# Substitutions in a nanobody directed at a HicA family toxin

A lone tryptophan, set in a loop among charged residues, marked the site studied on the target, a bacterial addiction module toxin of the HicA family. The structures and binding effects described here, however plausible, were predicted rather than measured.

Target sequence: MKLPRDVSGRDLVKALCRDWGYRQVHQVGSHIILQTDTPQSHRISIPDHSRLRLGTFSAILRAVAQAKRVSKDDLLRSL

Starting nanobody: QVQLQESGGGLVQAGGSLRLSCAASGFTVSTYDNGWYRQAPGKEREFVAWIYRLGPTYYADSVKGRFTISRDNAKNTVYLQMNSLKPEDTAVYYCARLDSTLLRSTMYWGQGTQVTVSS

Numbering was sequential along each chain. Each variant was compared with its parent, the best design up to that point.

## Pro56 to Asn

Pro56, in the nanobody's CDR2, rested against target Asp74. Our model suggested that Asn here hindered recognition of the target. Asn56 hydrogen-bonded to Asp74 and met target Trp20 and Val70, while binder Trp50 reached target Thr38. These added contacts did not explain the decline.

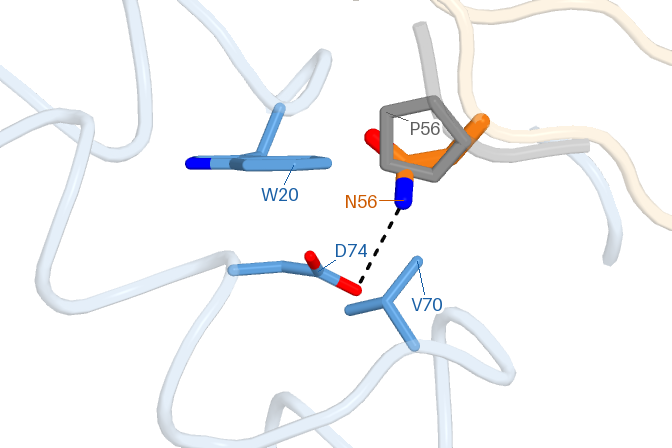
Pro56 to Asn, with the old side chain gray, the new one orange, and target Trp20, Val70 and Asp74 blue. The close-ups each come from a single predicted structure, whose polar contacts are dashed; a bond that most other predictions lack is treated as absent in the text.

## Pro56 to Lys

Lys was next placed at the same position beside target Asp74. This variant was predicted to bind less strongly than the parent. Lys56 formed a salt bridge with Asp74 and touched target Val70, perhaps too little to repay the cost of confining and desolvating a long, charged side chain.

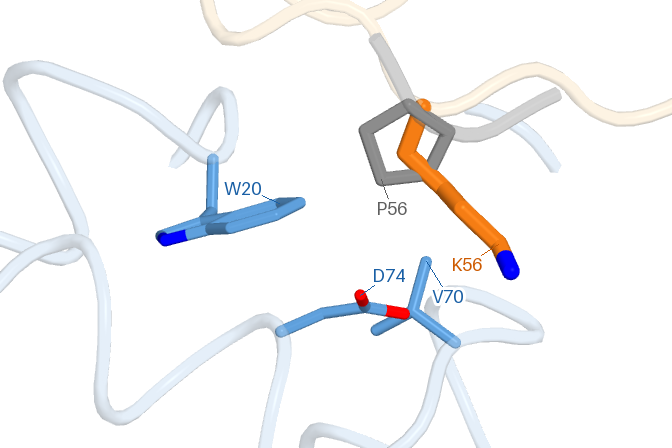
Pro56 to Lys, with target Trp20, Val70 and Asp74.

## Asp33 to Arg

Asp33, in CDR1, grazed target Asp19. Arg, when placed there, seemed highly unfavorable to modelled binding. No reliable pose emerged, so the cause was uncertain, but Arg may have been too large for the space despite its complementary charge.

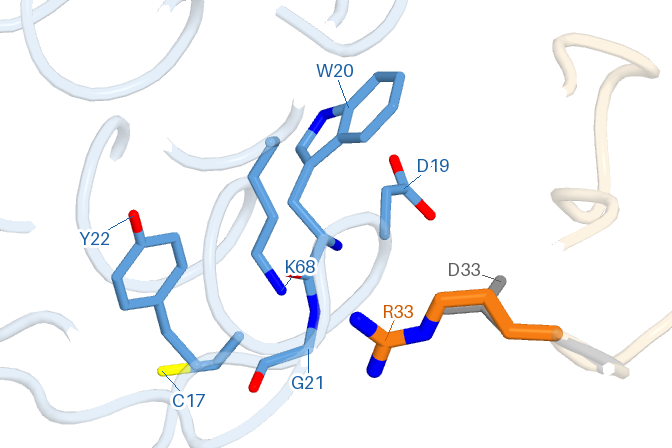
Asp33 to Arg, overlaid on the parent's pose, with target Asp19, Trp20 and Lys68.

## Tyr52 to Asn and Tyr58 to Leu

In CDR2, Tyr52 lay against target Trp20, Lys68 and Val70 and hydrogen-bonded to the Lys68 backbone, while Tyr58 covered target Pro39 and Arg69. As a result of their replacement by Asn and Leu, much predicted affinity was lost. The variant could not be placed with confidence. Loss of aromatic surface was a likely cause, although neither substitution was isolated.

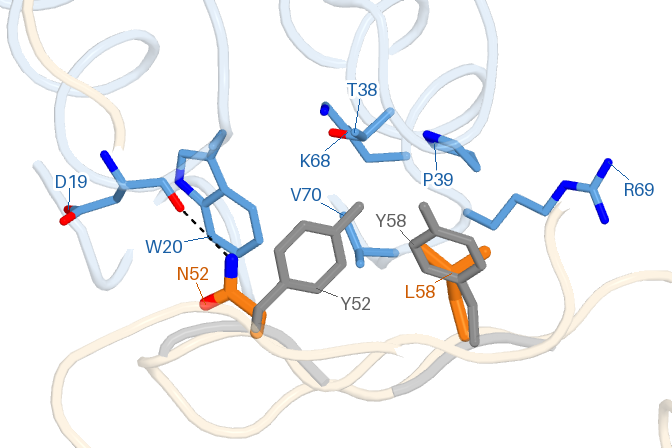
Tyr52 to Asn and Tyr58 to Leu, with target Trp20, Pro39, Lys68, Arg69 and Val70.

## Thr57 to Glu and Ser105 to Leu

Thr57 in CDR2 brushed target Arg69, and Ser105 in CDR3 brushed target Gly21 and Arg23. With Glu and Leu in their places, the nanobody was expected to bind far less avidly. No dependable complex was obtained, and such marginal original contacts offered no explanation.

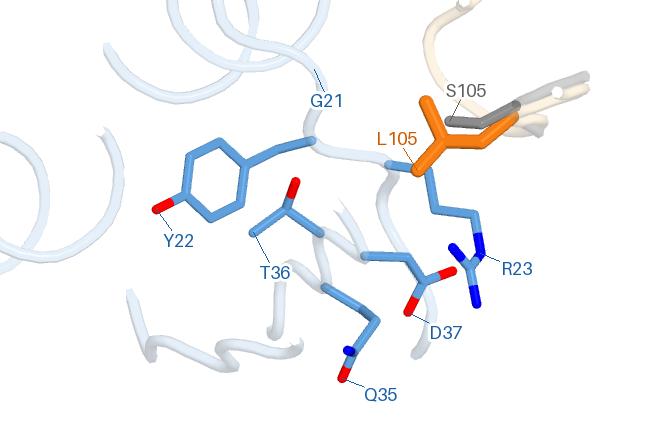
Ser105 to Leu, with target Gly21, Tyr22 and Arg23.

## Thr31 to Asp and Arg104 to Thr

Thr31 in CDR1 had no stable contact, and Arg104 in CDR3 only skimmed target Arg23. After the changes to Asp and Thr, the modelled nanobody held on about as tightly as the parent, which was retained. Both new residues stayed equally peripheral, probably explaining the tolerance.

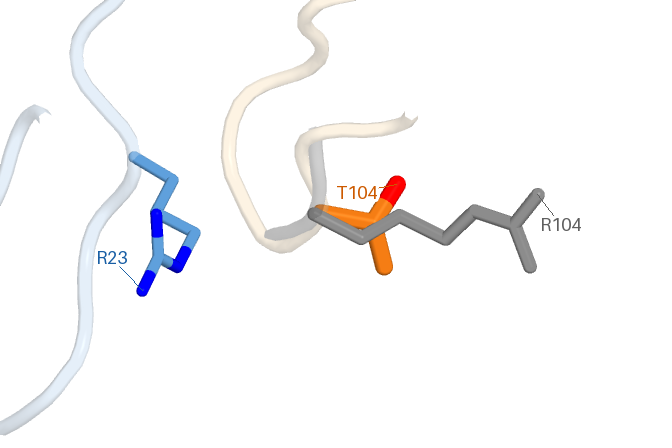
Arg104 to Thr, with target Arg23.

## Tyr52 to Phe

This substitution removed the hydroxyl from Tyr52, the hydrogen-bond partner of the target's Lys68 backbone. Our model suggested that it impaired recognition. Phe52 still lay against target Trp20, Lys68 and Val70, and binder Trp50 gained contact with target Thr38. The hydrogen bond was gone, however, implying that it contributed in this parent.

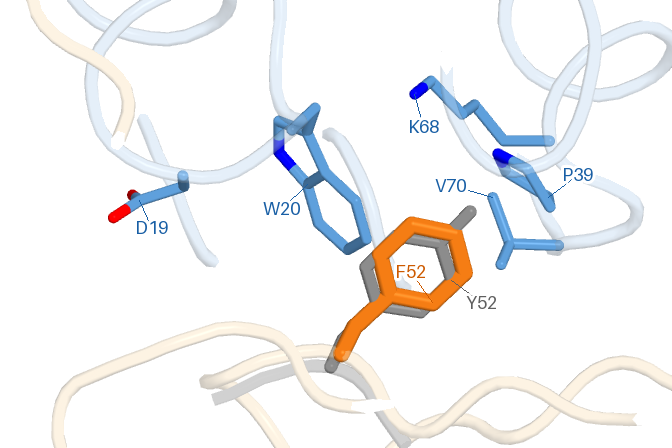
Tyr52 to Phe, with target Trp20, Lys68 and Val70.

## Tyr52 to Phe and Ser100 to Phe

Phe52 was then combined with Phe at CDR3 position 100, where Ser had hydrogen-bonded to the backbone of target Cys17 and Tyr22. The variant was predicted to bind far less strongly than the parent and had no convincing pose. The drop exceeded that for Phe52 alone, suggesting that a bulky ring without a hydroxyl fitted poorly at position 100.

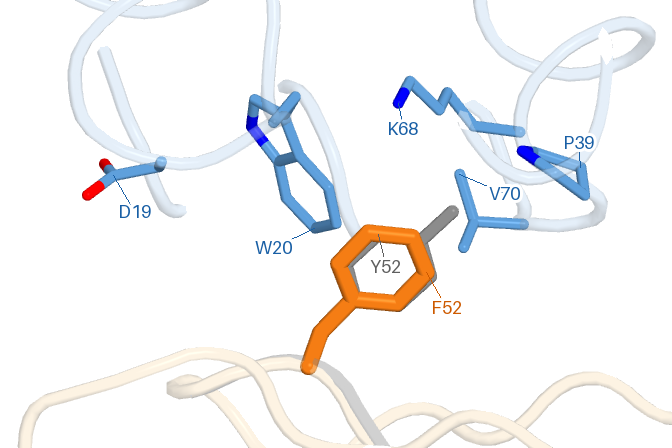
Tyr52 to Phe, overlaid on the parent's pose, with target Trp20, Lys68 and Val70.

## Leu103 to Gln

Leu103, in CDR3, lightly touched target Arg23 and Gln24. Gln at this position seemed inconsequential for computed binding and was not kept. It remained just as loosely engaged, and the bond from binder Ser100 to target Cys17 lapsed without evident cost.

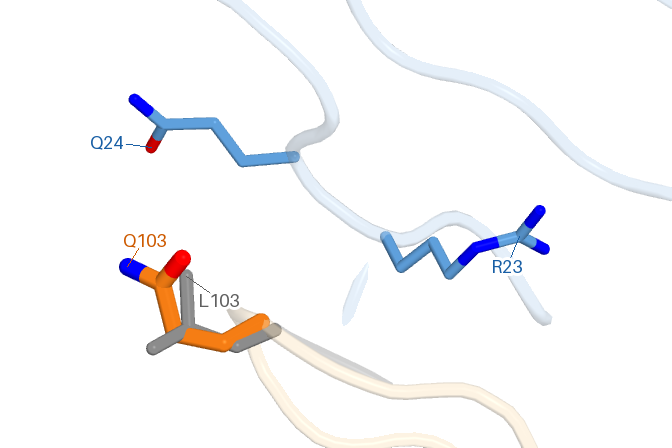
Leu103 to Gln, with target Arg23 and Gln24.

## Asp33 to Ile and Tyr58 to Gln

Asp33 bordered target Asp19, and Tyr58 leaned on target Pro39 and Arg69. As a result of introducing Ile and Gln, predicted affinity was gained, and this variant became the parent.

Ile33 settled against target Asp19 and Trp20, plausibly replacing charge repulsion with nonpolar packing. Gln58 contacted target Pro39 and Lys68 and hydrogen-bonded to the Lys68 backbone, which binder Tyr52 ceased to do. Binder Trp50 gained a hydrogen bond to target Thr38, while binder Leu54 left Asp19. Neither substitution could be credited alone.

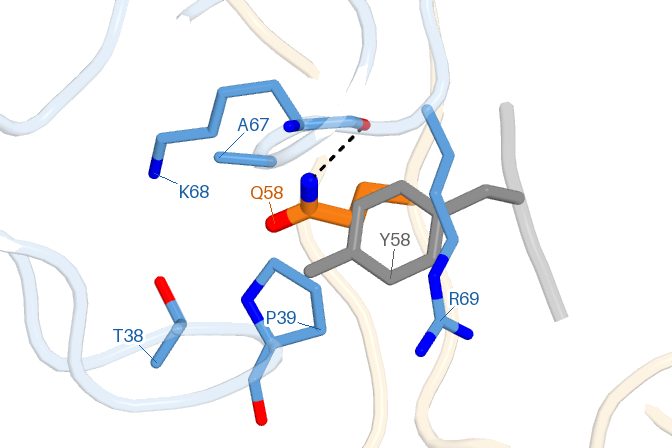
Tyr58 to Gln, with target Pro39, Lys68 and Arg69.

## Arg53 to Glu

Arg53, in CDR2, formed a salt bridge with target Asp19 but also lay near the like charge of target Arg18. With Glu here, the nanobody was expected to bind far less avidly, and its placement became uncertain. Pairing with Asp19 probably mattered more than any repulsion from Arg18.

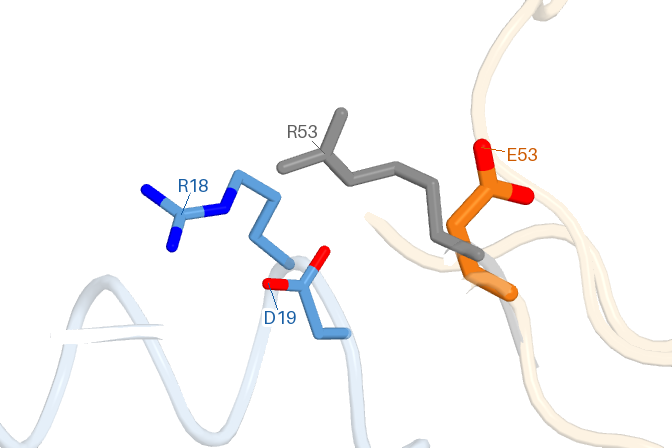
Arg53 to Glu, with target Arg18 and Asp19.

## Pro56 to Ala

In the current parent, Pro56 touched target Trp20 and Asp74. After its replacement by Ala, the modelled nanobody held on more tightly, and the substitution was carried forward. Ala56 kept the same partners, so contacts did not explain the gain. Given the Asn and Lys results in the earlier parent, the position may have suited a small nonpolar residue, with Ala also easing proline's backbone constraint.

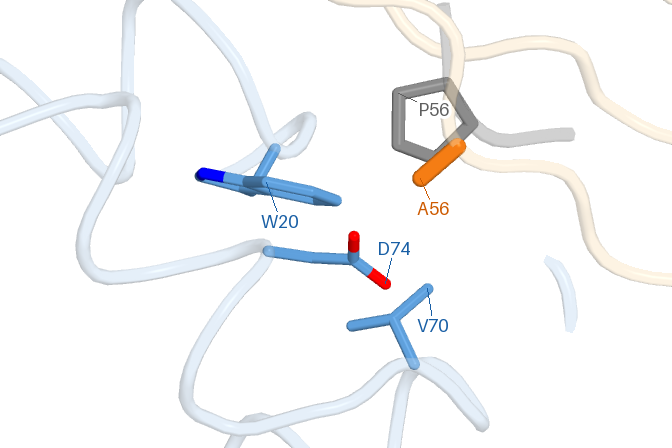
Pro56 to Ala, with target Trp20, Val70 and Asp74.

## Thr31 to Asp and Arg104 to Thr in the Ala56 parent

This pair recurred, with Thr31 still lacking a steady partner and Arg104 still skimming target Arg23. Our model suggested little effect on recognition, and the parent stood. Neither new residue engaged further, although binder Ile33 made steadier contact with target Asp19.

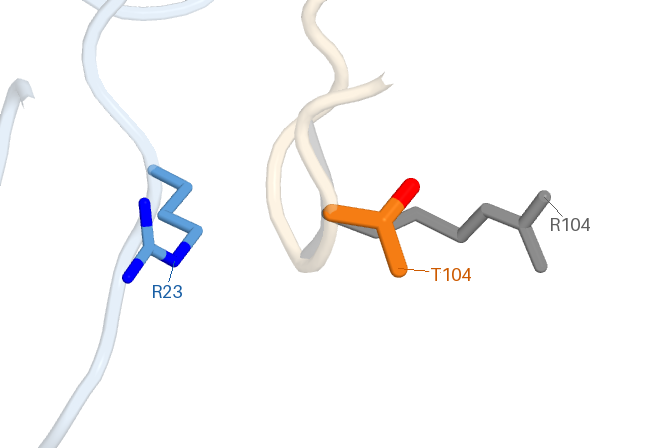
Arg104 to Thr, beside target Arg23.

## Leu103 to Tyr and Met107 to Ile

In CDR3, Leu103 grazed target Arg23 and Gln24, whereas Met107 had no persistent contact. Tyr and Ile, placed there together, seemed favorable to predicted binding, and both were kept. Tyr103 lay against Gln24, binder Leu98 reached target Thr38, and Ile107 remained unengaged. The broad ring was a plausible source of the gain, but an indirect effect of Ile107 could not be excluded.

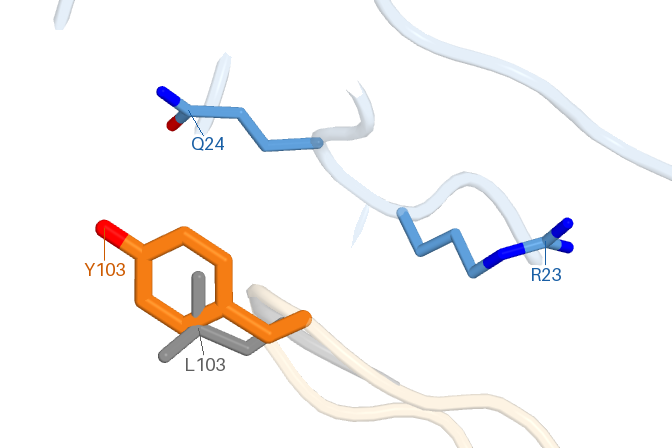
Leu103 to Tyr, with target Arg23 and Gln24.

## Ile33 to Lys and Ser100 to Trp

Ile33 sat against target Asp19 and Trp20, and Ser100 bonded to the backbone of target Cys17 and Tyr22. The variant bearing Lys and Trp was computed to bind far less strongly than the parent. It yielded no trustworthy pose. Either substitution could have been responsible, since they echoed the earlier Arg33 and Phe100.

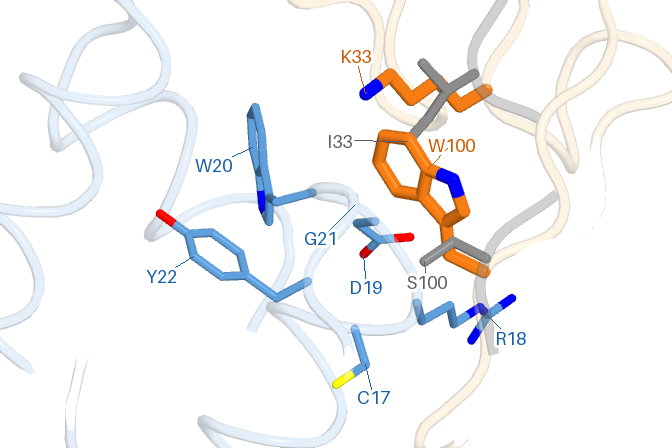
Ile33 to Lys and Ser100 to Trp, with target Cys17, Asp19, Trp20 and Tyr22.

## Ser100 to Asp and Arg104 to Trp

Asp replaced Ser100 at the target backbone, and Trp replaced Arg104 at the edge of target Arg23. As a result, predicted affinity was lost.

Asp100 merely brushed target Gly21, and Trp104 stayed peripheral. Binder Arg53 met target Arg18, and binder Tyr103 and Ser105 hydrogen-bonded to Arg23, but Tyr103 left target Gln24 and binder Leu54 left target Arg77. The missing serine bonds were a likely cause, since a carboxylate cannot donate hydrogen bonds, although Trp104 may have contributed.

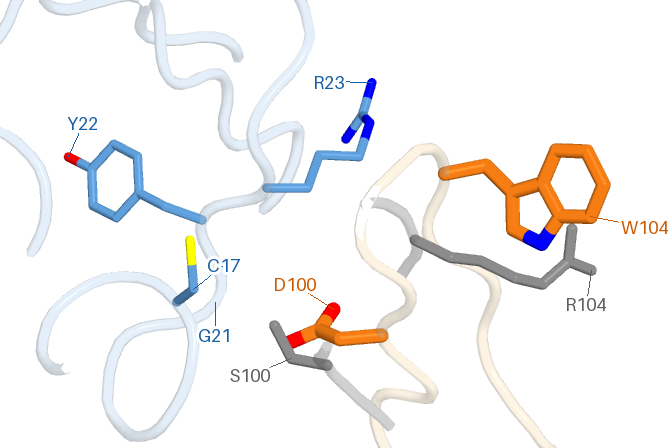
Ser100 to Asp and Arg104 to Trp, with target Cys17, Gly21, Tyr22 and Arg23.

## Tyr52 to Leu

Tyr52 still spanned target Trp20, Lys68 and Val70. After the change to Leu, the modelled nanobody held on far more loosely. Leu52 reached only Trp20. Binder Tyr37, Ala56 and Gln58 lost contacts with target Thr38, Asp74 and Pro39, respectively, although binder Phe47 met Thr38. The aromatic ring thus appeared to help seat the wider interface.

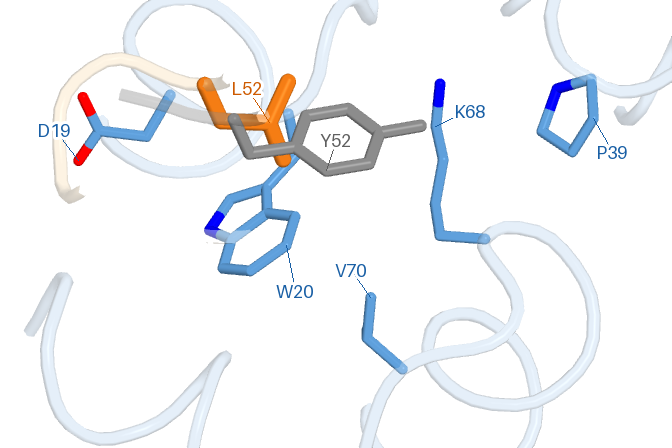
Tyr52 to Leu, with target Trp20, Lys68 and Val70.

## The final design and the target's preferences

The best design combined Asp33 to Ile, Pro56 to Ala, Tyr58 to Gln, Leu103 to Tyr and Met107 to Ile. It was predicted to bind far better than the starting nanobody, through a confidently modelled interface.

Final sequence: QVQLQESGGGLVQAGGSLRLSCAASGFTVSTYINGWYRQAPGKEREFVAWIYRLGATQYADSVKGRFTISRDNAKNTVYLQMNSLKPEDTAVYYCARLDSTLYRSTIYWGQGTQVTVSS

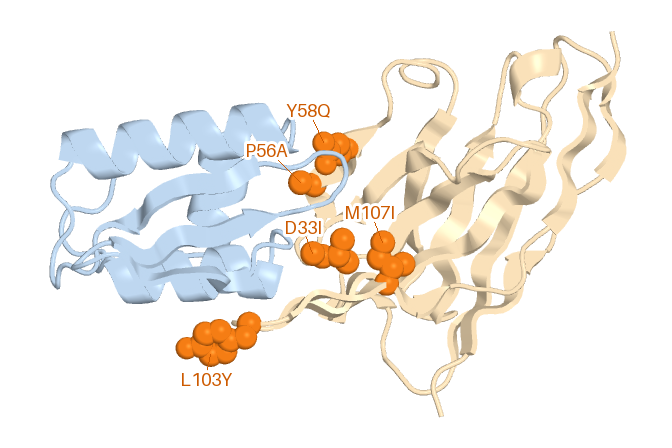
The final complex, with the target pale blue, the nanobody pale orange and the substituted side chains as orange spheres.

The predictions favored a binder that surrounded target Trp20 with an aromatic residue at position 52, preferably Tyr, and a small nonpolar one at 56. They also favored Arg53 opposite target Asp19 and a compact hydrogen-bond donor, Ser100, against the backbone of target Cys17 and Tyr22. Nonpolar Ile33 beside Trp20, Gln58 at the target's Lys68 backbone and Tyr103 on target Gln24 were supported only through paired substitutions. Around these, binder Tyr37, Trp50 and Leu98 engaged target Thr38, binder Asp61 paired with target Arg69, and binder Leu102 bonded backbone to backbone with Gln24.

The predictions disfavored losing the ring at 52, reversing the charge at 53, and placing Asn or Lys at 56 or Arg at 33. Paired substitutions also argued against Lys33, bulky or acidic residues at 100, and Glu57 with Leu105. A new hydrogen bond or salt bridge was not by itself enough to improve predicted binding.